Student: How does a nanobody hold a site where greasy helical side chains lie among charged and polar groups? The target is a DUF559 domain-containing protein from Gracilibacillus ureilyticus, and I number each chain sequentially, without an antibody scheme.

Target: MIRNEMEMRNWPYQQQYRFEDCRDRYTLPFDFAVMDNGEVKFLIEFDGQMHYHPIEFYGGEDAYKDRVKKDQMKDVYCKINDLPFLRIPYYKQKEIPHLLDLFFYKRKST

Starting nanobody: DVQLQESGGGLVQAGGSLRLSCAASGSNLSDIIVGWWRQAPGKEREFVARINNGRSILLADSVKGRFTISIDSAENTLALQMNRLKPEDTAVYYCFALDSGVYWGQGTQVTVSS

Structure prediction before any mutation:
């Protein structure tokens, strides 16, 4: 879905992108990093339902709290490093092509 | 685990200055990402400044030219020098660290009167 949209546009990207200084015990993967000249242009995360409430199949309350912690670490990391970060909730799936184009063609203000 | 303790908040007139301090234990501040966020009444917490590995500094646009961030390596303390304060700078200021988790201090109130 997200991968297919980027491939159709011939955008360079990497999956499960990690930064050495963004970690809990291990480095935290972002679902995708859109690349420009070998550097990250923006990051993408697709959030399934388990990011919004506990689901017993996915480990219940404790697993949910861990996911929320790691989501917060990613959000803080991107903010404090001025890295554009597109977090797409599962209920905005049909907006993915528009959101991707918006972020790809966005110019940084300065 | 990193523990953080802010100090130096208070009431100041617009145009004045304050210096916030953050004492840290559990990690060497020069080896991690540390900085300041703030939260004004009725608003979301917003980024102010951070220093990465004691060297690389980023300041929010709203405070550039007015605020300075630094580390005292000998005391393992983080400082925020706030100059030319405005009423809009009124907030609770939080020290934070990013080091295998996000750690927050308890916050210190800064109130800037007009």
């Amino acid at each position: 879905m997200i991968r297919n949209e980027m491939e159709m546009r011939n955008w360079p990207y990497q999956q499960q992108y990690r930064f050495e200084d963004c970690r809990d015990r291990y480095t935290l993967p972002f679902d995708f990093a859109v690349m420009d000249n070998g550097e990250v242009k923006f990051l993408i995360e697709f959030d399934g339902q388990m990011h919004y409430h506990p689901i017993e199949f996915y480990g219940g309350e404790d697993a949910y709290k861990d996911r929320v912690k790691k989501d917060q670490m990613k959000d803080v990391y991107c903010k404090i490093n001025d890295l554009p970060f597109l977090r797409i909730p599962y209920y905005k799936q049909k907006e993915i092509p528009h959101l991707l184009d918006l972020f790809f063609y966005k110019r940084k203000s300065t | 685990d990193v523990q953080l303790q802010e100090s130096g908040g208070g009431l100041v007139q617009a145009g004045g200055s304050l210096r916030l301090s953050c004492a840290a234990s559990g990690s060497n501040l020069s080896d991690i990402i540390v900085g300041w966020w703030r939260q004004a009444p009725g608003k979301e917490r917003e980024f102010v400044a951070r220093i990465n590995n004691g060297r690389s500094i980023l300041l929010a646009d709203s405070v550039k030219g007015r605020f300075t961030i630094s580390i005292d390596s000998a005391e393992n303390t983080l400082a925020l020098q706030m100059n030319r304060l405005k009423p809009e700078d009124t907030a609770v200021y939080y020290c934070f660290a990013l080091d295998s988790g996000v750690y927050w201090g308890q916050g210190t109130q800064v109130t800037v009167s007009s």

Tutor: It has to cover nonpolar surface while finding partners for any polar groups it buries. At the start, the binder's Ile33, Trp37, Phe47 and Phe96 gather around the target's Ile80, while its Leu98 and Val102 meet the target's Met73. All structures here are computer models, and all effects on binding are predicted from them rather than measured. Each round changes the parent, the best design so far.

Student: What does Arg50Lys do in the binder's CDR2?

Tutor: It is expected to be a much weaker binder. Arg50 lies against the target's Ile80 and hydrogen-bonds to both the Ile80 backbone and Asn81. With lysine, no reliable binding arrangement emerges. The charge is the same, so arginine's reach and flat, multi-donor tip probably matter.

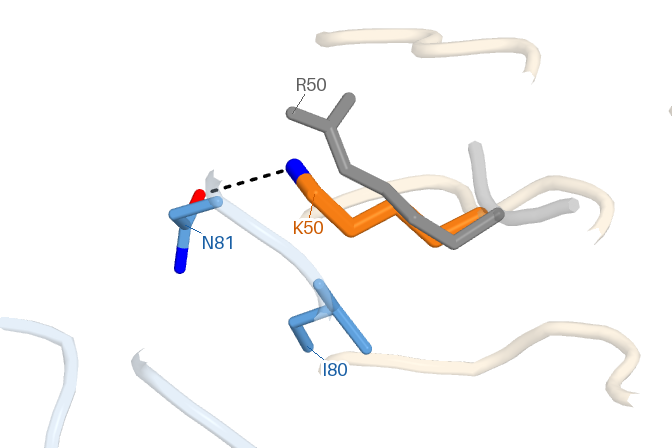
Arg50Lys beside the target's Ile80 and Asn81, with the old side chain gray, the new one orange and target residues blue. Throughout, dashed lines are the polar contacts of just the one model drawn; the text goes by what most predictions agree on, which may be fewer bonds.

Student: And Gly101Glu, in CDR3?

Tutor: Expect a weaker binder. Gly101 only grazes the target's Lys69 and Met73. Glutamate could in principle pair with that lysine, but the variant's placement is uncertain, so the contacts offer no explanation.

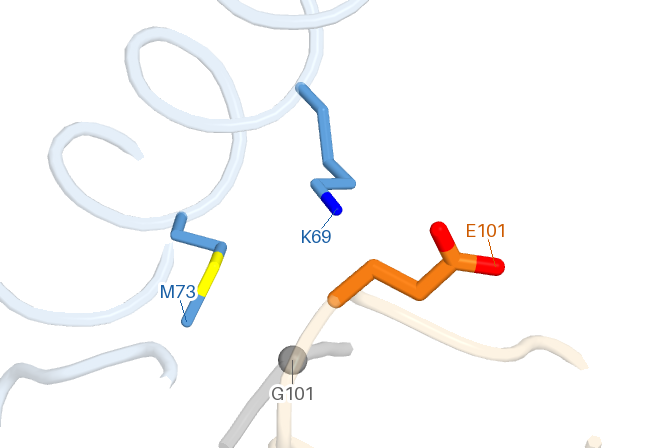
Gly101Glu near the target's Lys69 and Met73.

Student: What about Asn52Arg/Phe96Met?

Tutor: This pair is expected to be a stronger binder, and it becomes the parent. In CDR2, Asn52 hardly reaches the target's Asp21, whereas arginine forms a salt bridge with it and a hydrogen bond to Asn81. In CDR3, the flexible Met96 keeps phenylalanine's contact with the target's Ile80 and adds Val76. Either substitution could be responsible, or both.

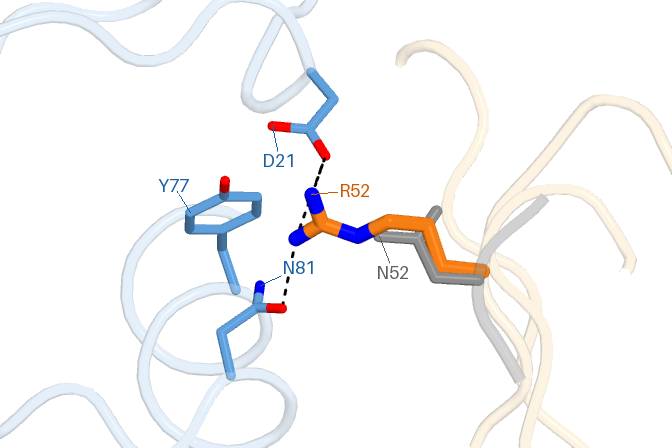
Asn52Arg with the target's Asp21, Tyr77 and Asn81.

Student: How does Arg50Tyr fare?

Tutor: A much weaker binder is expected, and the model finds no convincing complex. Tyrosine can donate a hydrogen bond, but its rigid ring and hydroxyl probably cannot reproduce arginine's bonds to the target's Ile80 backbone and Asn81.

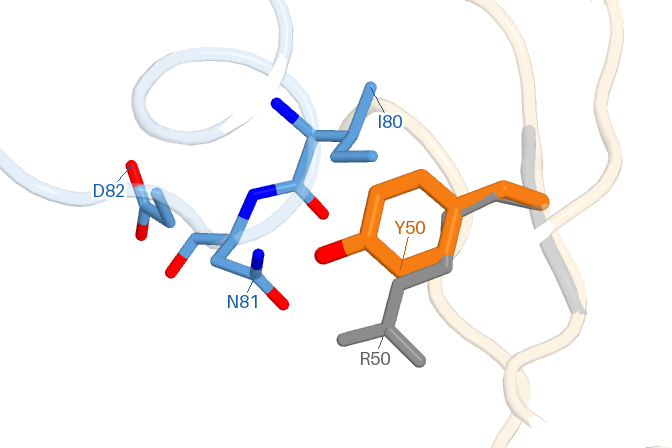
Arg50Tyr overlaid on the parent's pose, near the target's Ile80, Asn81 and Asp82.

Student: And Val102Tyr, in CDR3?

Tutor: That variant is expected to bind far more weakly. Val102 nestles against Met73 and Val76 on the target's helix, while the tyrosine version has no dependable placement. A large ring may not fit where the compact valine sits.

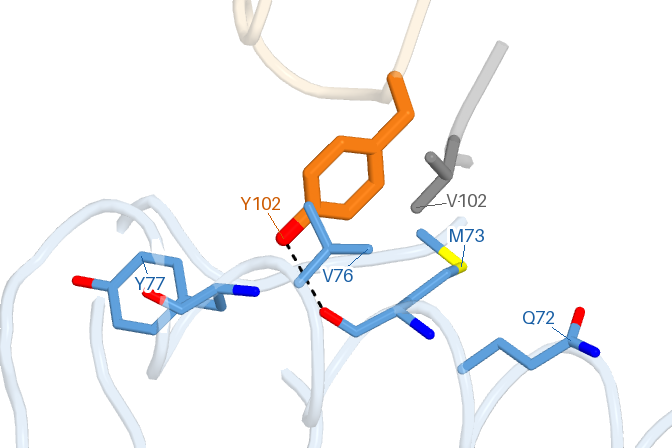
Val102Tyr beside the target's Gln72, Met73, Val76 and Tyr77.

Student: What happens with Leu98Lys/Ser100Trp in the same loop?

Tutor: The prediction is a much weaker binder. In the parent, Leu98 covers the target's Met73 and Tyr77, and Ser100 rests against Asp24, hydrogen-bonding to its backbone. The variant cannot be placed with confidence. A charge on nonpolar surface and a bulky ring replacing serine are both plausible causes.

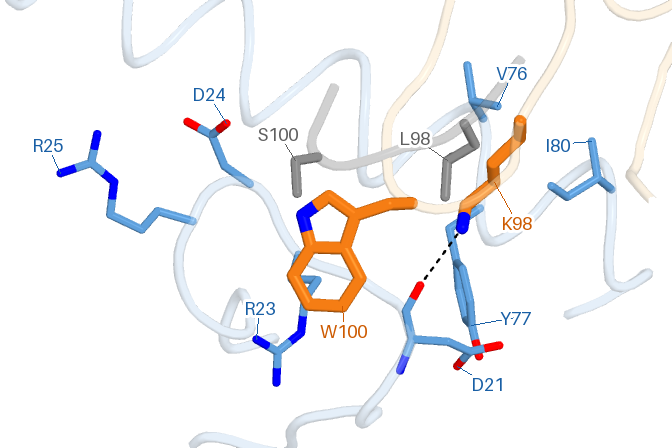
Leu98Lys/Ser100Trp with the target's Asp21, Arg23, Asp24, Arg25, Val76, Tyr77 and Ile80.

Student: And Leu58Arg/Leu98Thr?

Tutor: It is expected to bind about as well as the parent, which stays. Leu58, in CDR2, simply leans on the target's Asn81. Arginine keeps that contact and adds a salt bridge to Asp82 and a hydrogen bond to the Lys79 backbone. Meanwhile Thr98 gives up Met73 and Tyr77 and only brushes Val76, which the binder's Met96 no longer holds. A gain and a loss may be cancelling.

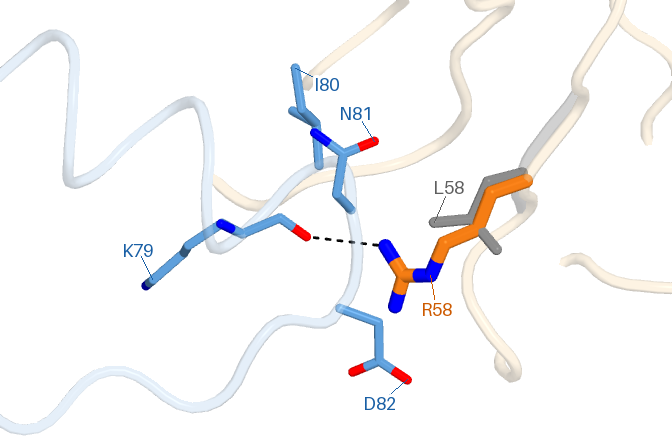
Leu58Arg with the target's Lys79, Ile80, Asn81 and Asp82.

Student: What does Ile33Arg/Ser100Gln give?

Tutor: A much weaker binder is the expectation, with no trustworthy model of the complex. Ile33, in CDR1, normally sits against the target's Tyr77 and Ile80, an awkward place to bury a charge. But glutamine could also disturb Ser100's bond to the target's Asp24 backbone, so the cause stays open.

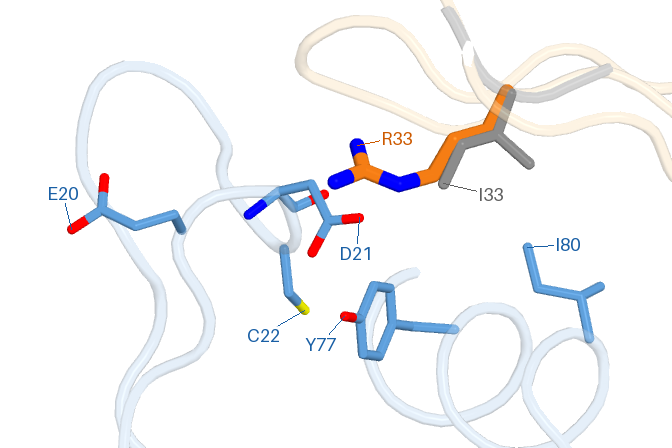
Ile33Arg overlaid on the parent's pose, near the target's Glu20, Asp21, Cys22, Tyr77 and Ile80.

Student: How about Asp99Lys/Gly101Ser, both in CDR3?

Tutor: This design is expected to be a stronger binder and takes over as parent. Asp99 has no stable contact, and Lys99 just skims the target's Arg23 and Met73. Ser101 settles against the target's Lys69, which glycine only grazes, although the binder's Ser100 loses its hydrogen bond to Asp24. Closer packing or removing an acid might help, but these modest contacts don't settle which.

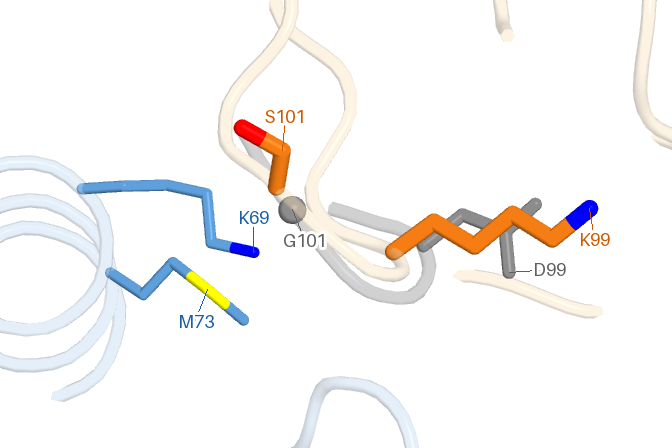
Asp99Lys/Gly101Ser near the target's Lys69 and Met73.

Student: What follows from Arg50Thr/Ser100Gln?

Tutor: It is expected to be a far weaker binder, with no clear docking arrangement. Ser100 touches the target only lightly in this parent, whereas Arg50 bonds to Ile80 and Asn81, probably beyond threonine's reach. Given the earlier rounds I suspect position 50, though glutamine may contribute.

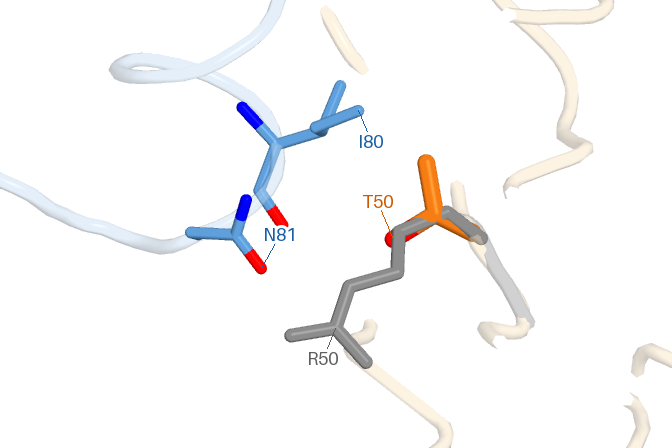
Arg50Thr overlaid on the parent's pose, beside the target's Ile80 and Asn81.

Student: And Leu58Tyr?

Tutor: Predicted binding is essentially unchanged, so the parent stays. The ring trades leucine's contact with the target's Asn81 for Ile80 and Asp82, and the binder's Ser100 comes to rest against Asp24. There seems to be room for bulk here, but tyrosine forms no new polar bond.

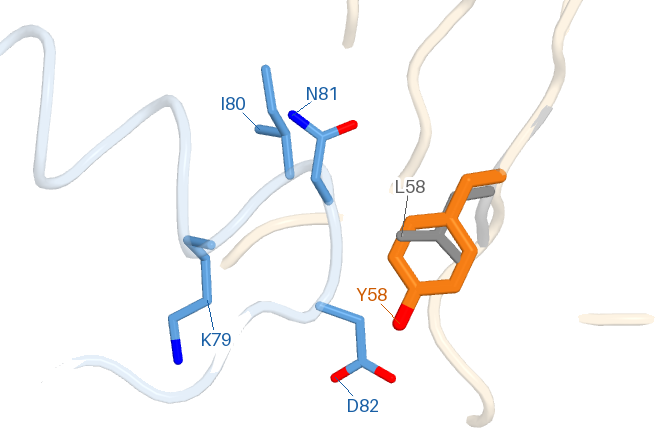
Leu58Tyr with the target's Lys79, Ile80, Asn81 and Asp82.

Student: What about Val102Thr?

Tutor: We expect a much weaker binder. In this parent Val102 touches the target's Gln72, Met73 and Val76, and threonine retains only Val76. The binder's Ser101 also leaves Lys69, though Ser100 gains Asp24. Threonine has nearly valine's shape, so a hydroxyl in place of a methyl apparently suits this greasy patch poorly.

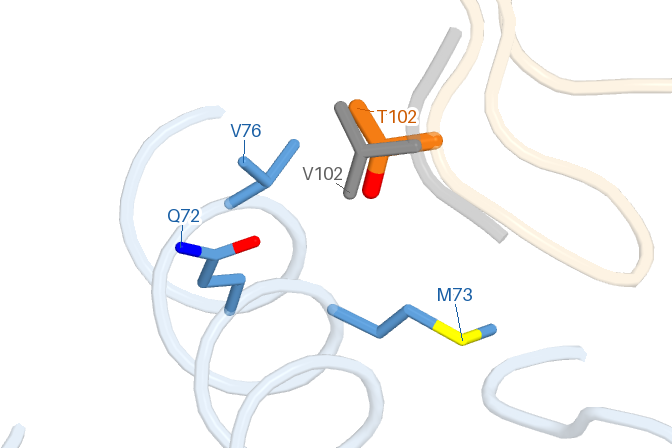
Val102Thr beside the target's Gln72, Met73 and Val76.

Student: And Arg50Tyr/Leu58Val?

Tutor: The pair is expected to be a much weaker binder. Neither Arg50's bonds to the target's Ile80 and Asn81 nor Leu58's contact with Asn81 has a credible counterpart, since the complex is uncertain. Arg50Tyr alone has a similar effect on an earlier parent, so this says little about valine.

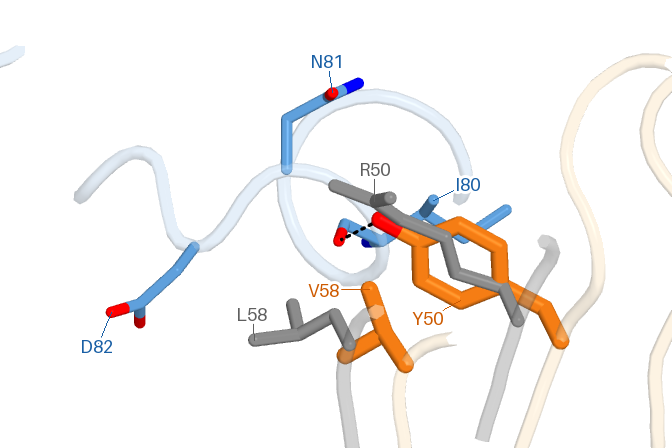
Arg50Tyr/Leu58Val near the target's Ile80, Asn81 and Asp82.

Student: How does Leu58Tyr/Leu98Val compare?

Tutor: Much weaker binding is expected, and the model settles on no firm arrangement. Leu58Tyr alone is neutral on this parent, which points to Leu98Val, at least in this combination. Valine may be too short to cover the target's Met73 and Tyr77. Yet the similarly sized threonine is tolerated alongside Arg58, so the surroundings seem to matter.

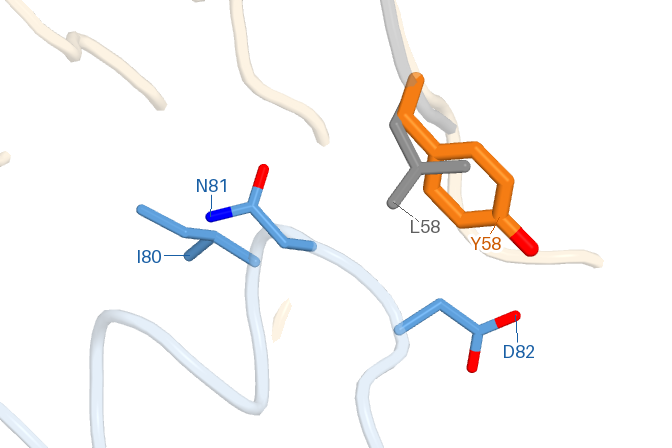
Leu58Tyr overlaid on the parent's pose, near the target's Ile80, Asn81 and Asp82.

Student: What comes of Arg50Ser/Leu58Ile?

Tutor: This one is expected to be a far weaker binder. Ser50 makes no lasting contact, forfeiting arginine's bonds to the target's Ile80 and Asn81. Ile58 gives up Asn81 and scarcely meets Ile80. Losing arginine is the likelier cause, though both positions lose their hold.

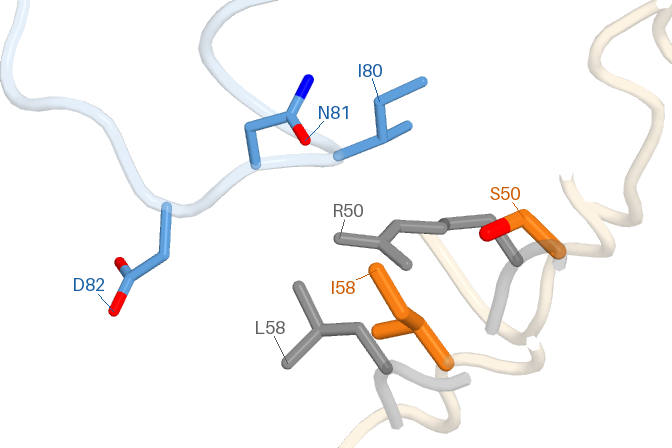
Arg50Ser/Leu58Ile with the target's Ile80, Asn81 and Asp82.

Student: And Val102Leu?

Tutor: A much weaker binder is predicted. Leucine keeps valine's contacts with the target's Gln72, Met73 and Val76, but things shift elsewhere. The binder's Ile33 loses Tyr77, Arg50 loses its bond to Asn81, and Arg52 loses its salt bridge to Asp21, while Phe47 gains Lys79. The longer side chain may nudge the whole nanobody out of position.

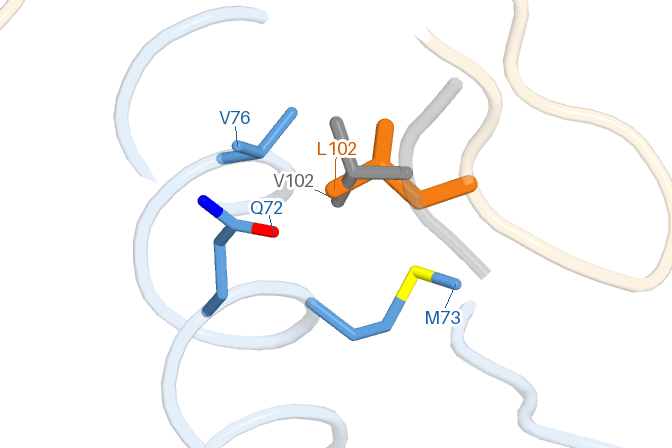
Val102Leu beside the target's Gln72, Met73 and Val76.

Student: What does Arg50Trp do?

Tutor: It is expected to be a much weaker binder, with no well-defined complex. Tryptophan offers a broad surface and a ring NH, but presumably cannot reach both the target's Ile80 backbone and Asn81 as arginine does.

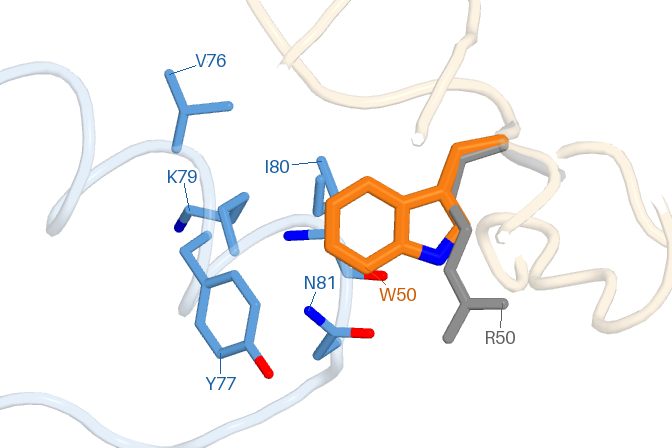
Arg50Trp overlaid on the parent's pose, near the target's Val76, Tyr77, Lys79, Ile80 and Asn81.

Student: And Leu58Arg by itself?

Tutor: The result is expected to be a stronger binder, and it is carried forward. In place of leucine's contact with the target's Asn81, arginine lies against Ile80 and Asp82, hydrogen-bonds to the Lys79 and Ile80 backbones, and forms a salt bridge with Asp82. The binder's Ser100 also gains Asp24. Backbone carbonyls at a helix end, next to an acid, suit a positive donor. This supports the idea that Leu98Thr masks a benefit in the earlier pair, although the parents differ.

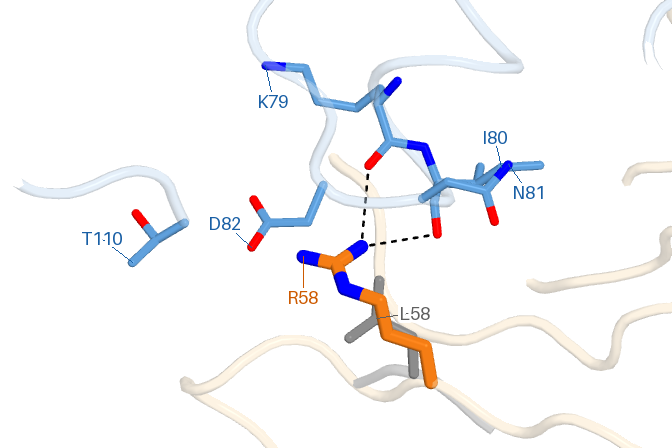
Leu58Arg with the target's Lys79, Ile80, Asn81, Asp82 and Thr110.

Student: Which design comes out best overall?

Tutor: The one carrying Asn52Arg/Leu58Arg/Phe96Met/Asp99Lys/Gly101Ser. It is expected to be a much stronger binder than the start, though its modelled interface is only moderately certain.

Final nanobody: DVQLQESGGGLVQAGGSLRLSCAASGSNLSDIIVGWWRQAPGKEREFVARIRNGRSIRLADSVKGRFTISIDSAENTLALQMNRLKPEDTAVYYCMALKSSVYWGQGTQVTVSS

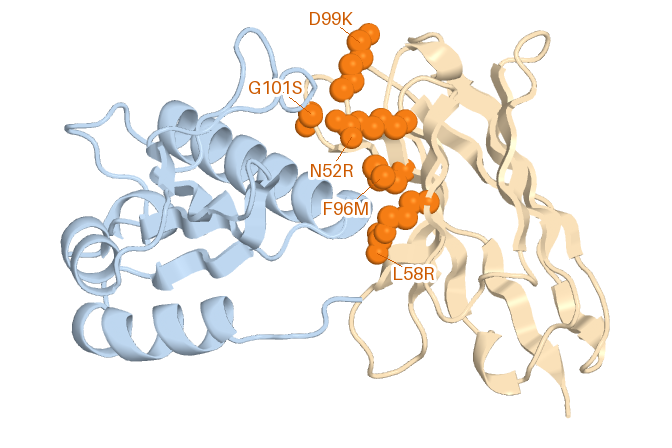
The whole final complex, with the target pale blue, the binder pale orange and side chains that differ from the start as orange spheres.

Student: So what does this target want from a binder?

Tutor: The predictions favor a snug nonpolar center bordered by arginines. The binder's Ile33, Trp37, Phe47 and Met96 surround the target's Ile80, while Leu98 and Val102 cover the helix around Met73, Val76 and Tyr77. Position 102 prefers valine to the larger or more polar residues tried. Position 98 looks safest as leucine, though it is never changed alone.

At the border, the predictions favor Arg50 for the target's Ile80 backbone and Asn81, and Arg58 for the helix end and Asp82. Arg52 pairs with the target's Asp21 and, in the final model, hydrogen-bonds to Tyr77. It shares its credit with Met96, as Lys99 does with the small Ser101 beside the target's Lys69.

They argue against replacing Arg50, even with lysine, and against glutamate at 101. More tentatively, since the evidence comes from pairs, avoid charges at 33 and 98 and larger side chains at 100.